# Minibinder swaps against an archaeal nucleoside 2-deoxyribosyltransferase

The target was nucleoside 2-deoxyribosyltransferase from a Thermococci archaeon.

Target sequence: MVICMKAIVCGSSSHLKELRKAQEFLSELGYEVIDQFDLNYTGKLFSPRDLEEIHSIVRHDISKVLEADIVFLLAENPSWGAAIEAMIAKQLGKKVVLMLKKERRRELGSPWPFVISDEILEY

Starting binder: GSDDEEELIDFLADFYAEFIVAMNSGDFESFDFEKFLDNGNPREKRMLKNDLKFMLKMMEEAEERSGGDDDDLKKFIKQVKKYLKELDN

This is the structural model for those sequences.
């Protein structure tokens, strides 16, 4: 029996198509992919009166990151949530791997994804 | 152990839920940093301090990108800097 490493892709839910492609790529590499985007709130506007629901979503997302053995940060249009999740993962001792499309030639418009990541995976 | 991890995750989830609401709505005045300073254990406060230092850089990039037109974000950045000084003491 082969035990697969559990991987999670962190990124912006506004780019779900690219997130699903990254998840598929990791699955093809042999990872057991944890899906953080199983809650269907894409496009929903949240306000301060939704705080209890927002707390539940944030806790769900953090719990999924905790379940993972390794975190993959998708470099396309990073979000506040992805940055928070990646930083939490780092502080809990998990490896953070930056996923970059080869077309980007290791160039991004912001330095923080390179700063937080331990490794780069081109796909 | 795992009880310590779950307590930490609860603390961080509470903080980041309110942080995300503030960043998305622009209502920074209702954010109560002192609740988290008063209720966190030393590990939780240390992790929060490190996260806030990182998030502060991201907030400053966002404010710069706005061309200085987001006065509410400017005020929030000042509040975060203030609480970082308090956490450093």

All structures and binding outcomes here were computed, and none was measured in an experiment.

## Y16F

Y16F left predicted affinity about level with the starting design, the first reference. In the binder's first helix, Y16 lay against target I84. Phenylalanine kept that contact and added target I88, while binder N50 lost its hydrogen bond to target Q91. The tyrosine hydroxyl appeared dispensable, and the reference stayed.

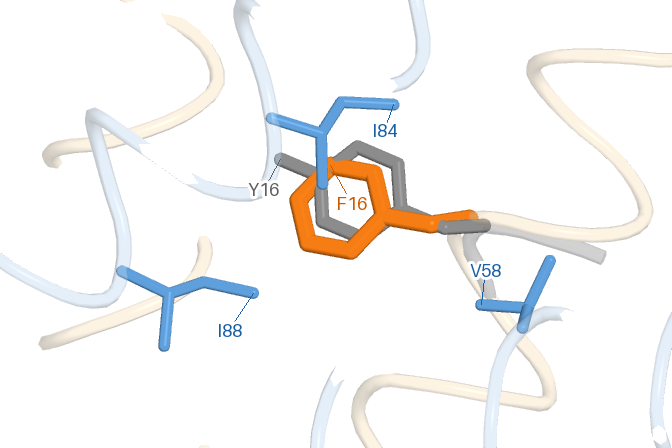
Y16F beside target V58, I84 and I88, with the old side chain in gray, the new one in orange and target residues in blue. Each close-up shows one of several predicted models, with close polar atoms joined by dashes; some don't hold up in repeat predictions, and the text doesn't count them.

## I9Y

I9Y came out far behind in the prediction. Binder I9, in helix 1, had rested against target I62 and L66, and the mutant could not be placed reliably. A large aromatic ring may have been too bulky for this aliphatic patch.

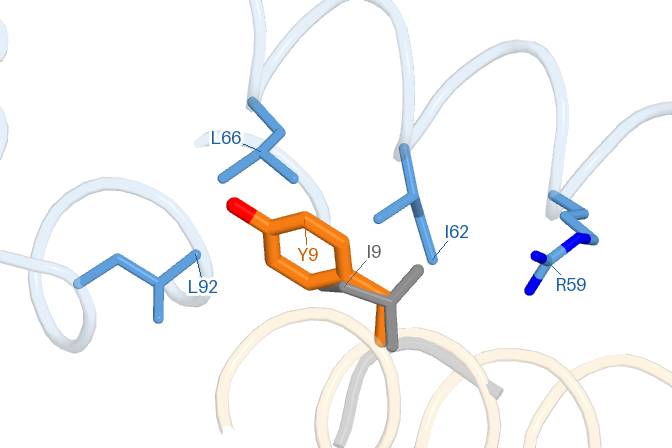
I9Y laid onto the reference pose, with target R59, I62, L66 and L92.

## A13I/A17S/E18D/M55A

A13I/A17S/E18D/M55A was a much poorer predicted binder, with no dependable pose. In the reference, binder A13 met target V58 and R59, A17 met target I54 and H55, and E18 met target L51. Binder M55, in helix 3, covered target W80 and I84. Crowding at 13 or lost packing at 55 were plausible causes, but no swap was isolated.

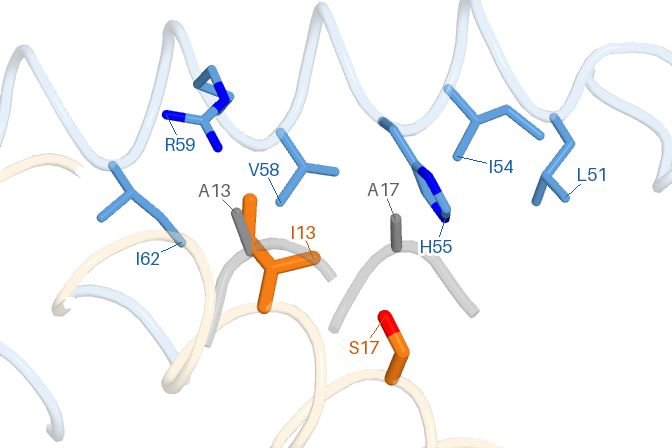
A13I and A17S with target L51, I54, H55, V58, R59 and I62.

## E61Y

E61Y made little difference to predicted binding and was not kept. Binder E61, in helix 3, had hydrogen-bonded to target S110 and touched P111. Tyrosine lay against both without the bond, and helix 1 contacts shifted a little. Added packing may have offset the lost polar interaction.

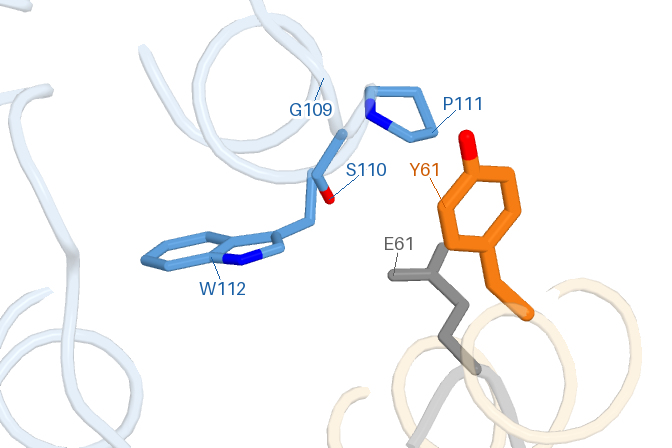
E61Y with target G109, S110, P111 and W112.

## F54T

With F54T, predicted affinity decreased. Binder F54 had reached from helix 3 to target M87, W112 and I116, whereas threonine reached only M87. In this background, the shorter side chain probably left a hydrophobic hollow underfilled, and the swap was dropped.

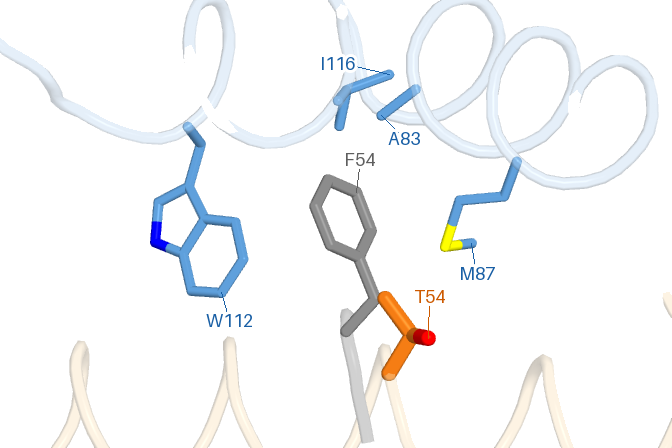
F54T with target A83, M87, W112 and I116.

## Y16E

Y16E was predicted to bind more tightly and became the reference. Where tyrosine had met target I84, glutamate touched V58, I84 and E85, and binder F19 also settled against target I84. The broader packing may have helped, although it put the new carboxylate near the like charge of target E85, which would normally be unfavorable.

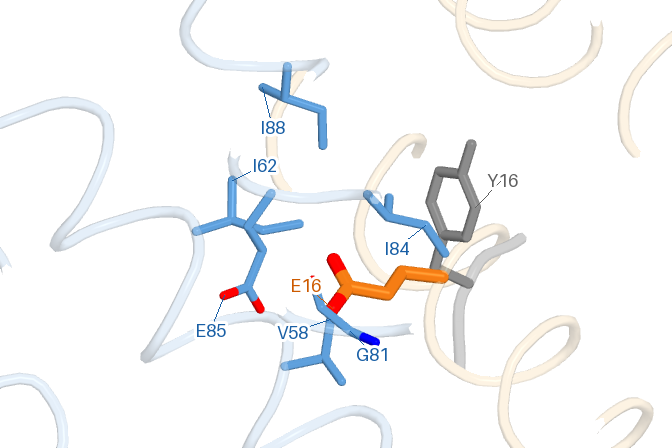
Y16E with target V58, I62, G81, I84, E85 and I88.

## M23Y

The modelled interface deteriorated with M23Y. Binder M23, in helix 1, had leaned on target W80, which tyrosine only grazed. Binder F19 also lost target W80 and I84, and binder E16 lost target E85. Flexible methionine apparently fitted beside the tryptophan in a way the rigid ring could not.

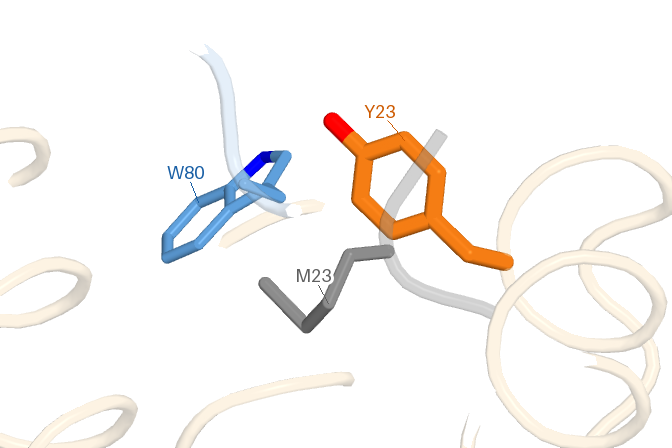
M23Y with target W80.

## M47Q

M47Q was predicted to bind far more weakly. Binder M47, in helix 3, had lain against target Q91 and L92, with a backbone hydrogen bond to Q91. Glutamine still hydrogen-bonded to Q91 but lost the packing. Binder I9 also came away from target I62, and binder M55 from target W80. Since the two side chains are similar in length, methionine's nonpolar character was probably what mattered.

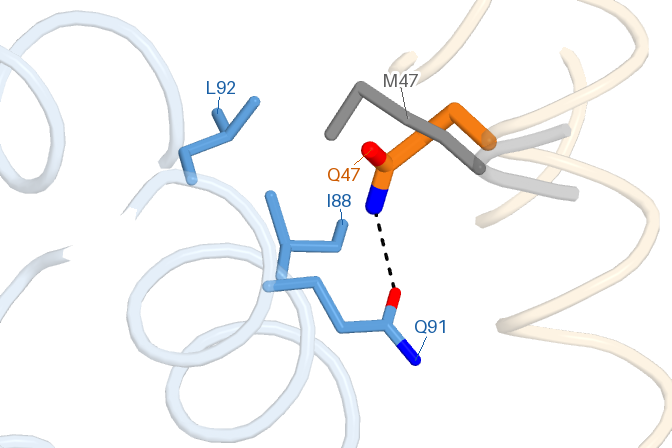
M47Q with target I88, Q91 and L92.

## M55L

Predicted affinity increased with M55L, which joined Y16E in the reference. Leucine touched the same target residues as methionine, W80 and I84, and binder D51 gained contact with target M87. A branched, less flexible side chain may have fitted this hydrophobic surface more snugly, though the contacts alone said little about why.

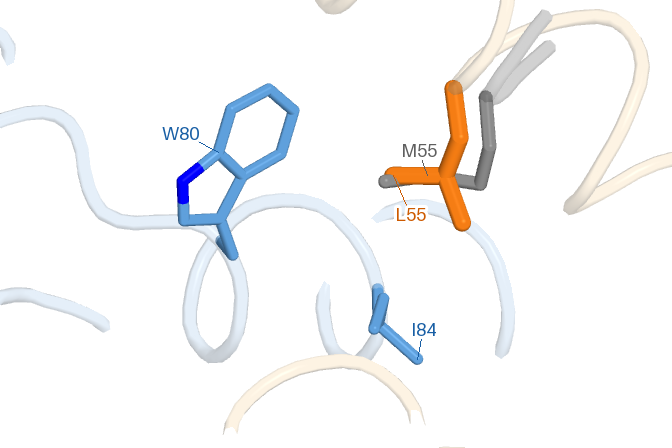
M55L with target W80 and I84.

## K81E

K81E came out about even in the prediction and was not retained. Binder position 81, in helix 4, had no persistent contact with the target as either lysine or glutamate, which probably explained why reversing its charge mattered so little.

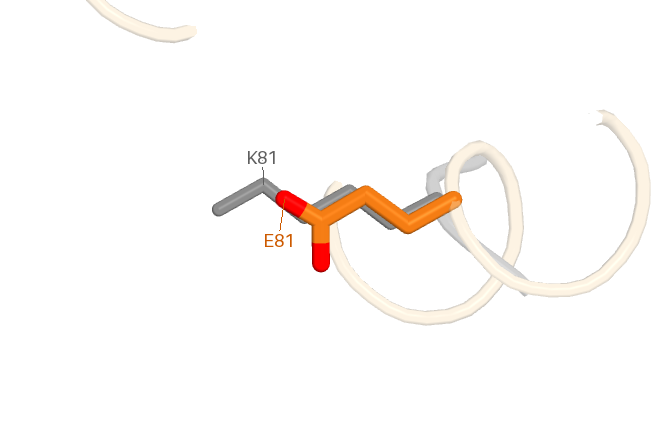
K81E, with no target residue near enough to be drawn.

## D10R/D14K/E16N/M58D

For D10R/D14K/E16N/M58D, predicted affinity decreased sharply, and the mutant's position on the target was uncertain. In the reference, binder D10 skimmed target R59, D14 hydrogen-bonded to target H55, and E16 met target V58, I84 and E85. Binder M58 sat against target W80, A83 and W112. Positive charges near R59 and H55, or a carboxylate between the tryptophans, could each have hurt, but their effects were not separable.

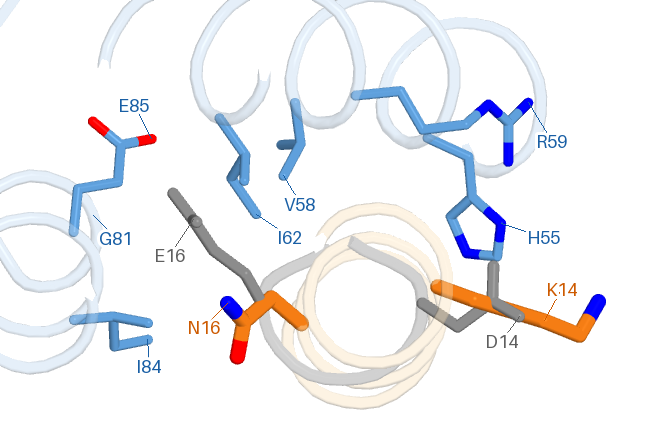
E16N and D14K laid onto the reference pose, with target H55, V58, R59, I62, G81, I84 and E85.

## E18W/F54S/M58L/R65N

E18W/F54S/M58L/R65N fell far behind in the prediction and yielded no trustworthy pose. Binder E18 had touched target L51, while binder R65 only brushed target G109 and S110. Binder F54 and M58 had shared target W112 and covered the nearby hydrophobic surface. Altering both may have undone that packing, although the other swaps could also have contributed.

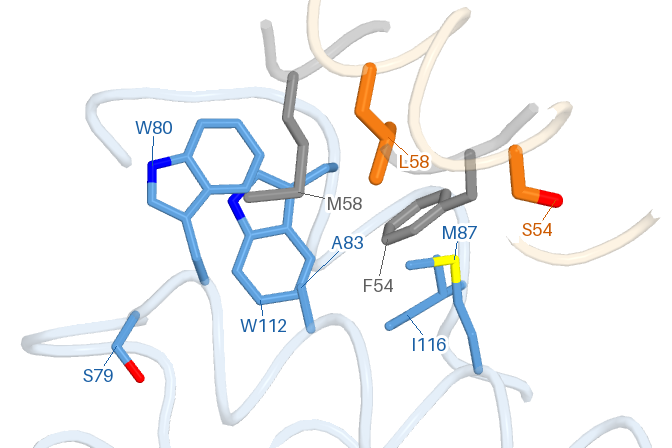
M58L and F54S with target S79, W80, A83, M87, W112 and I116.

## D10E

Predicted affinity was essentially unchanged by D10E, so the reference stood. Binder D10, in helix 1, had hardly reached target R59. The longer glutamate formed a salt bridge with it and a hydrogen bond to target H55. These bonds brought no clear gain, perhaps because water competes well for such groups.

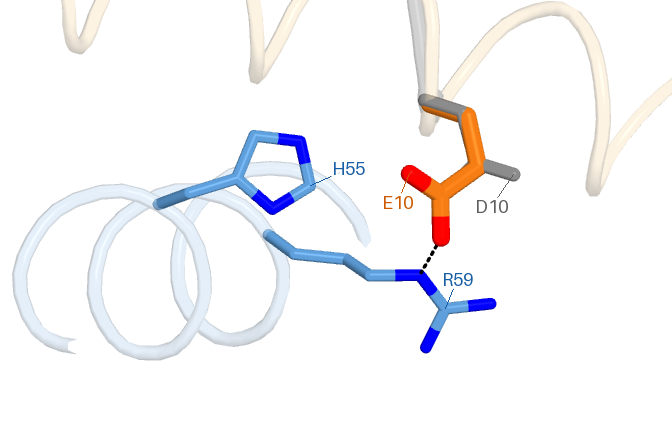
D10E with target H55 and R59.

## E16Q

E16Q was a poorer predicted binder than the reference. Glutamine kept target V58 and I84 but lost E85. Binder F19 also lost target I84, and binder D51 lost target M87. Removing the apparent repulsion therefore did not help. The preference for glutamate tracked with F19 meeting I84, but the contacts did not explain why the charged residue promoted this.

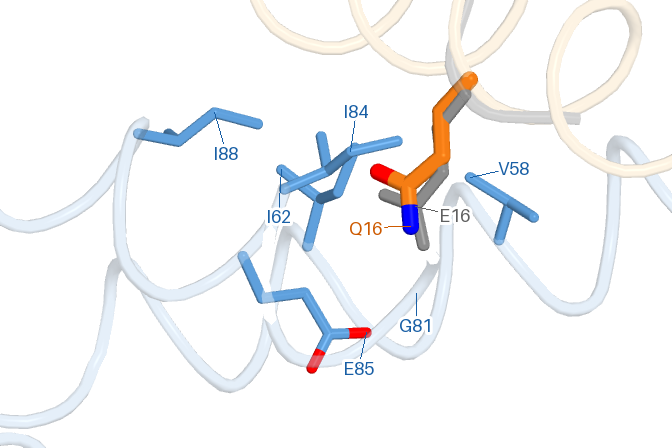
E16Q with target V58, I62, G81, I84, E85 and I88.

## E18R/D51M/F54T/K57M

The modelled interface improved with E18R/D51M/F54T/K57M, and this mutant became the reference. Binder R18 touched target L51, as glutamate had. In helix 3, binder M51 added target I88 to aspartate's contact with M87, and binder M57 reached target P111 and W112, where lysine had made no lasting contact. Binder L55 gained target M87, while binder E5 and I9 lost target L66 and S63, respectively.

Binder T54 now met target M87, W112 and I116, as phenylalanine had, even though F54T alone had lowered predicted affinity. The new methionines may have extended the hydrophobic face and let threonine sit closer, but no single swap could be credited.

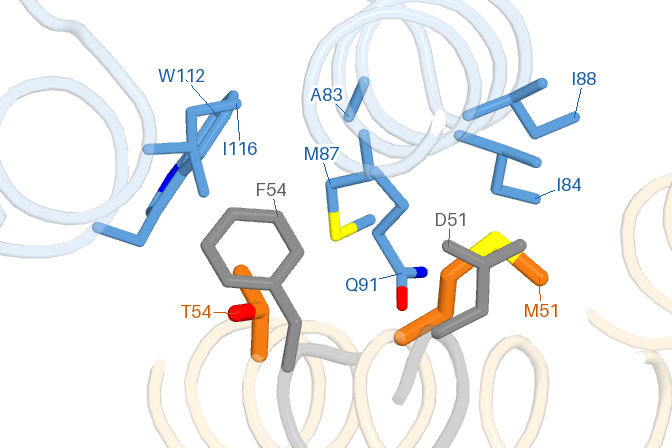
F54T and D51M with target A83, I84, M87, I88, Q91, W112 and I116.

## E5R/L12I/L55A/E61P

E5R/L12I/L55A/E61P was a far poorer predicted binder. Binder R5 made fuller contact with target L66 than glutamate had, but I12 only grazed target I62 and I88, where leucine had rested firmly on I88. Binder A55 kept target W80 and lost I84 and M87, and P61 gave up the hydrogen bond to target S110. Binder E16 also lost target I84 and E85, despite some new contacts along helix 3. Thinner packing and a helix-disrupting proline were both plausible causes.

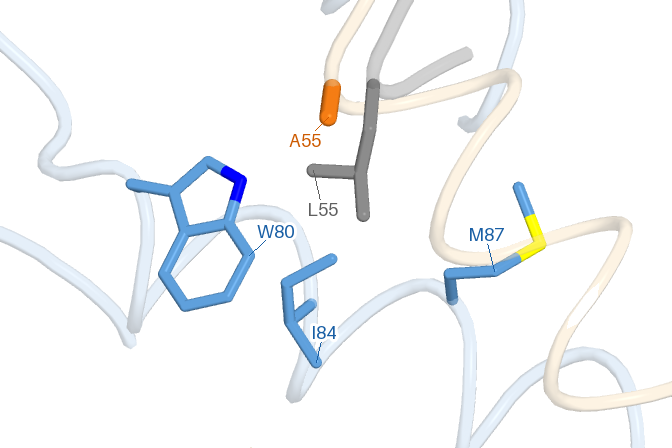
L55A with target W80, I84 and M87.

## Final design

The best design overall carried Y16E/E18R/D51M/F54T/M55L/K57M. It was predicted to bind far more tightly than the starting design, with a confidently modelled interface.

Final binder: GSDDEEELIDFLADFEARFIVAMNSGDFESFDFEKFLDNGNPREKRMLKNMLKTLLMMMEEAEERSGGDDDDLKKFIKQVKKYLKELDN

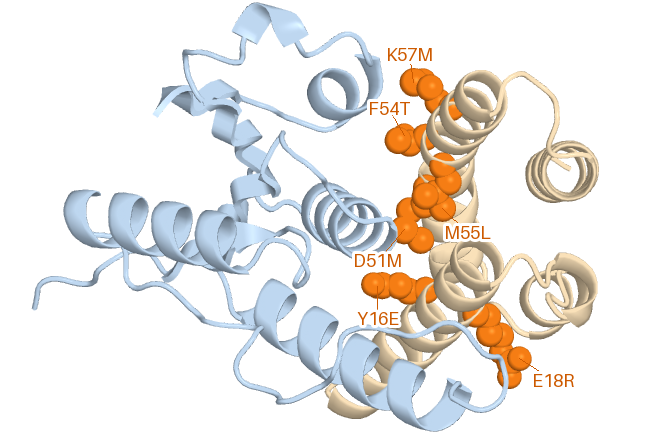
The whole final complex, with the target in pale blue, the binder in pale orange and side chains that differ from the start as orange spheres.

## What the predictions favored

The predictions favored a broad nonpolar face on binder helix 3, covering target W80, I84, M87, I88, L92 and W112. Single swaps supported methionine over glutamine at binder 47 and leucine over methionine at 55. Binder M58 stayed between the target tryptophans, though it was never tested alone. Methionines at 51 and 57 with threonine at 54 were favored as a group that included R18; without those partners, phenylalanine was preferred at 54.

On helix 1, the models favored isoleucine at binder 9 against target I62 and L66, and methionine at 23 against target W80, with tyrosine disfavored at both. Glutamate was the best residue tried at binder 16, despite neighboring target E85. Alanines at 13 and 17 faced the target helix bearing H55, and were replaced only within one larger mutant.

Adding polar bonds at binder 10, trading one for packing at 61, or reversing the charge at 81 changed little in the prediction. Mutants that put alanine at 55, or aspartate or leucine at 58, fared very badly, so these swaps warranted caution, although each came with others.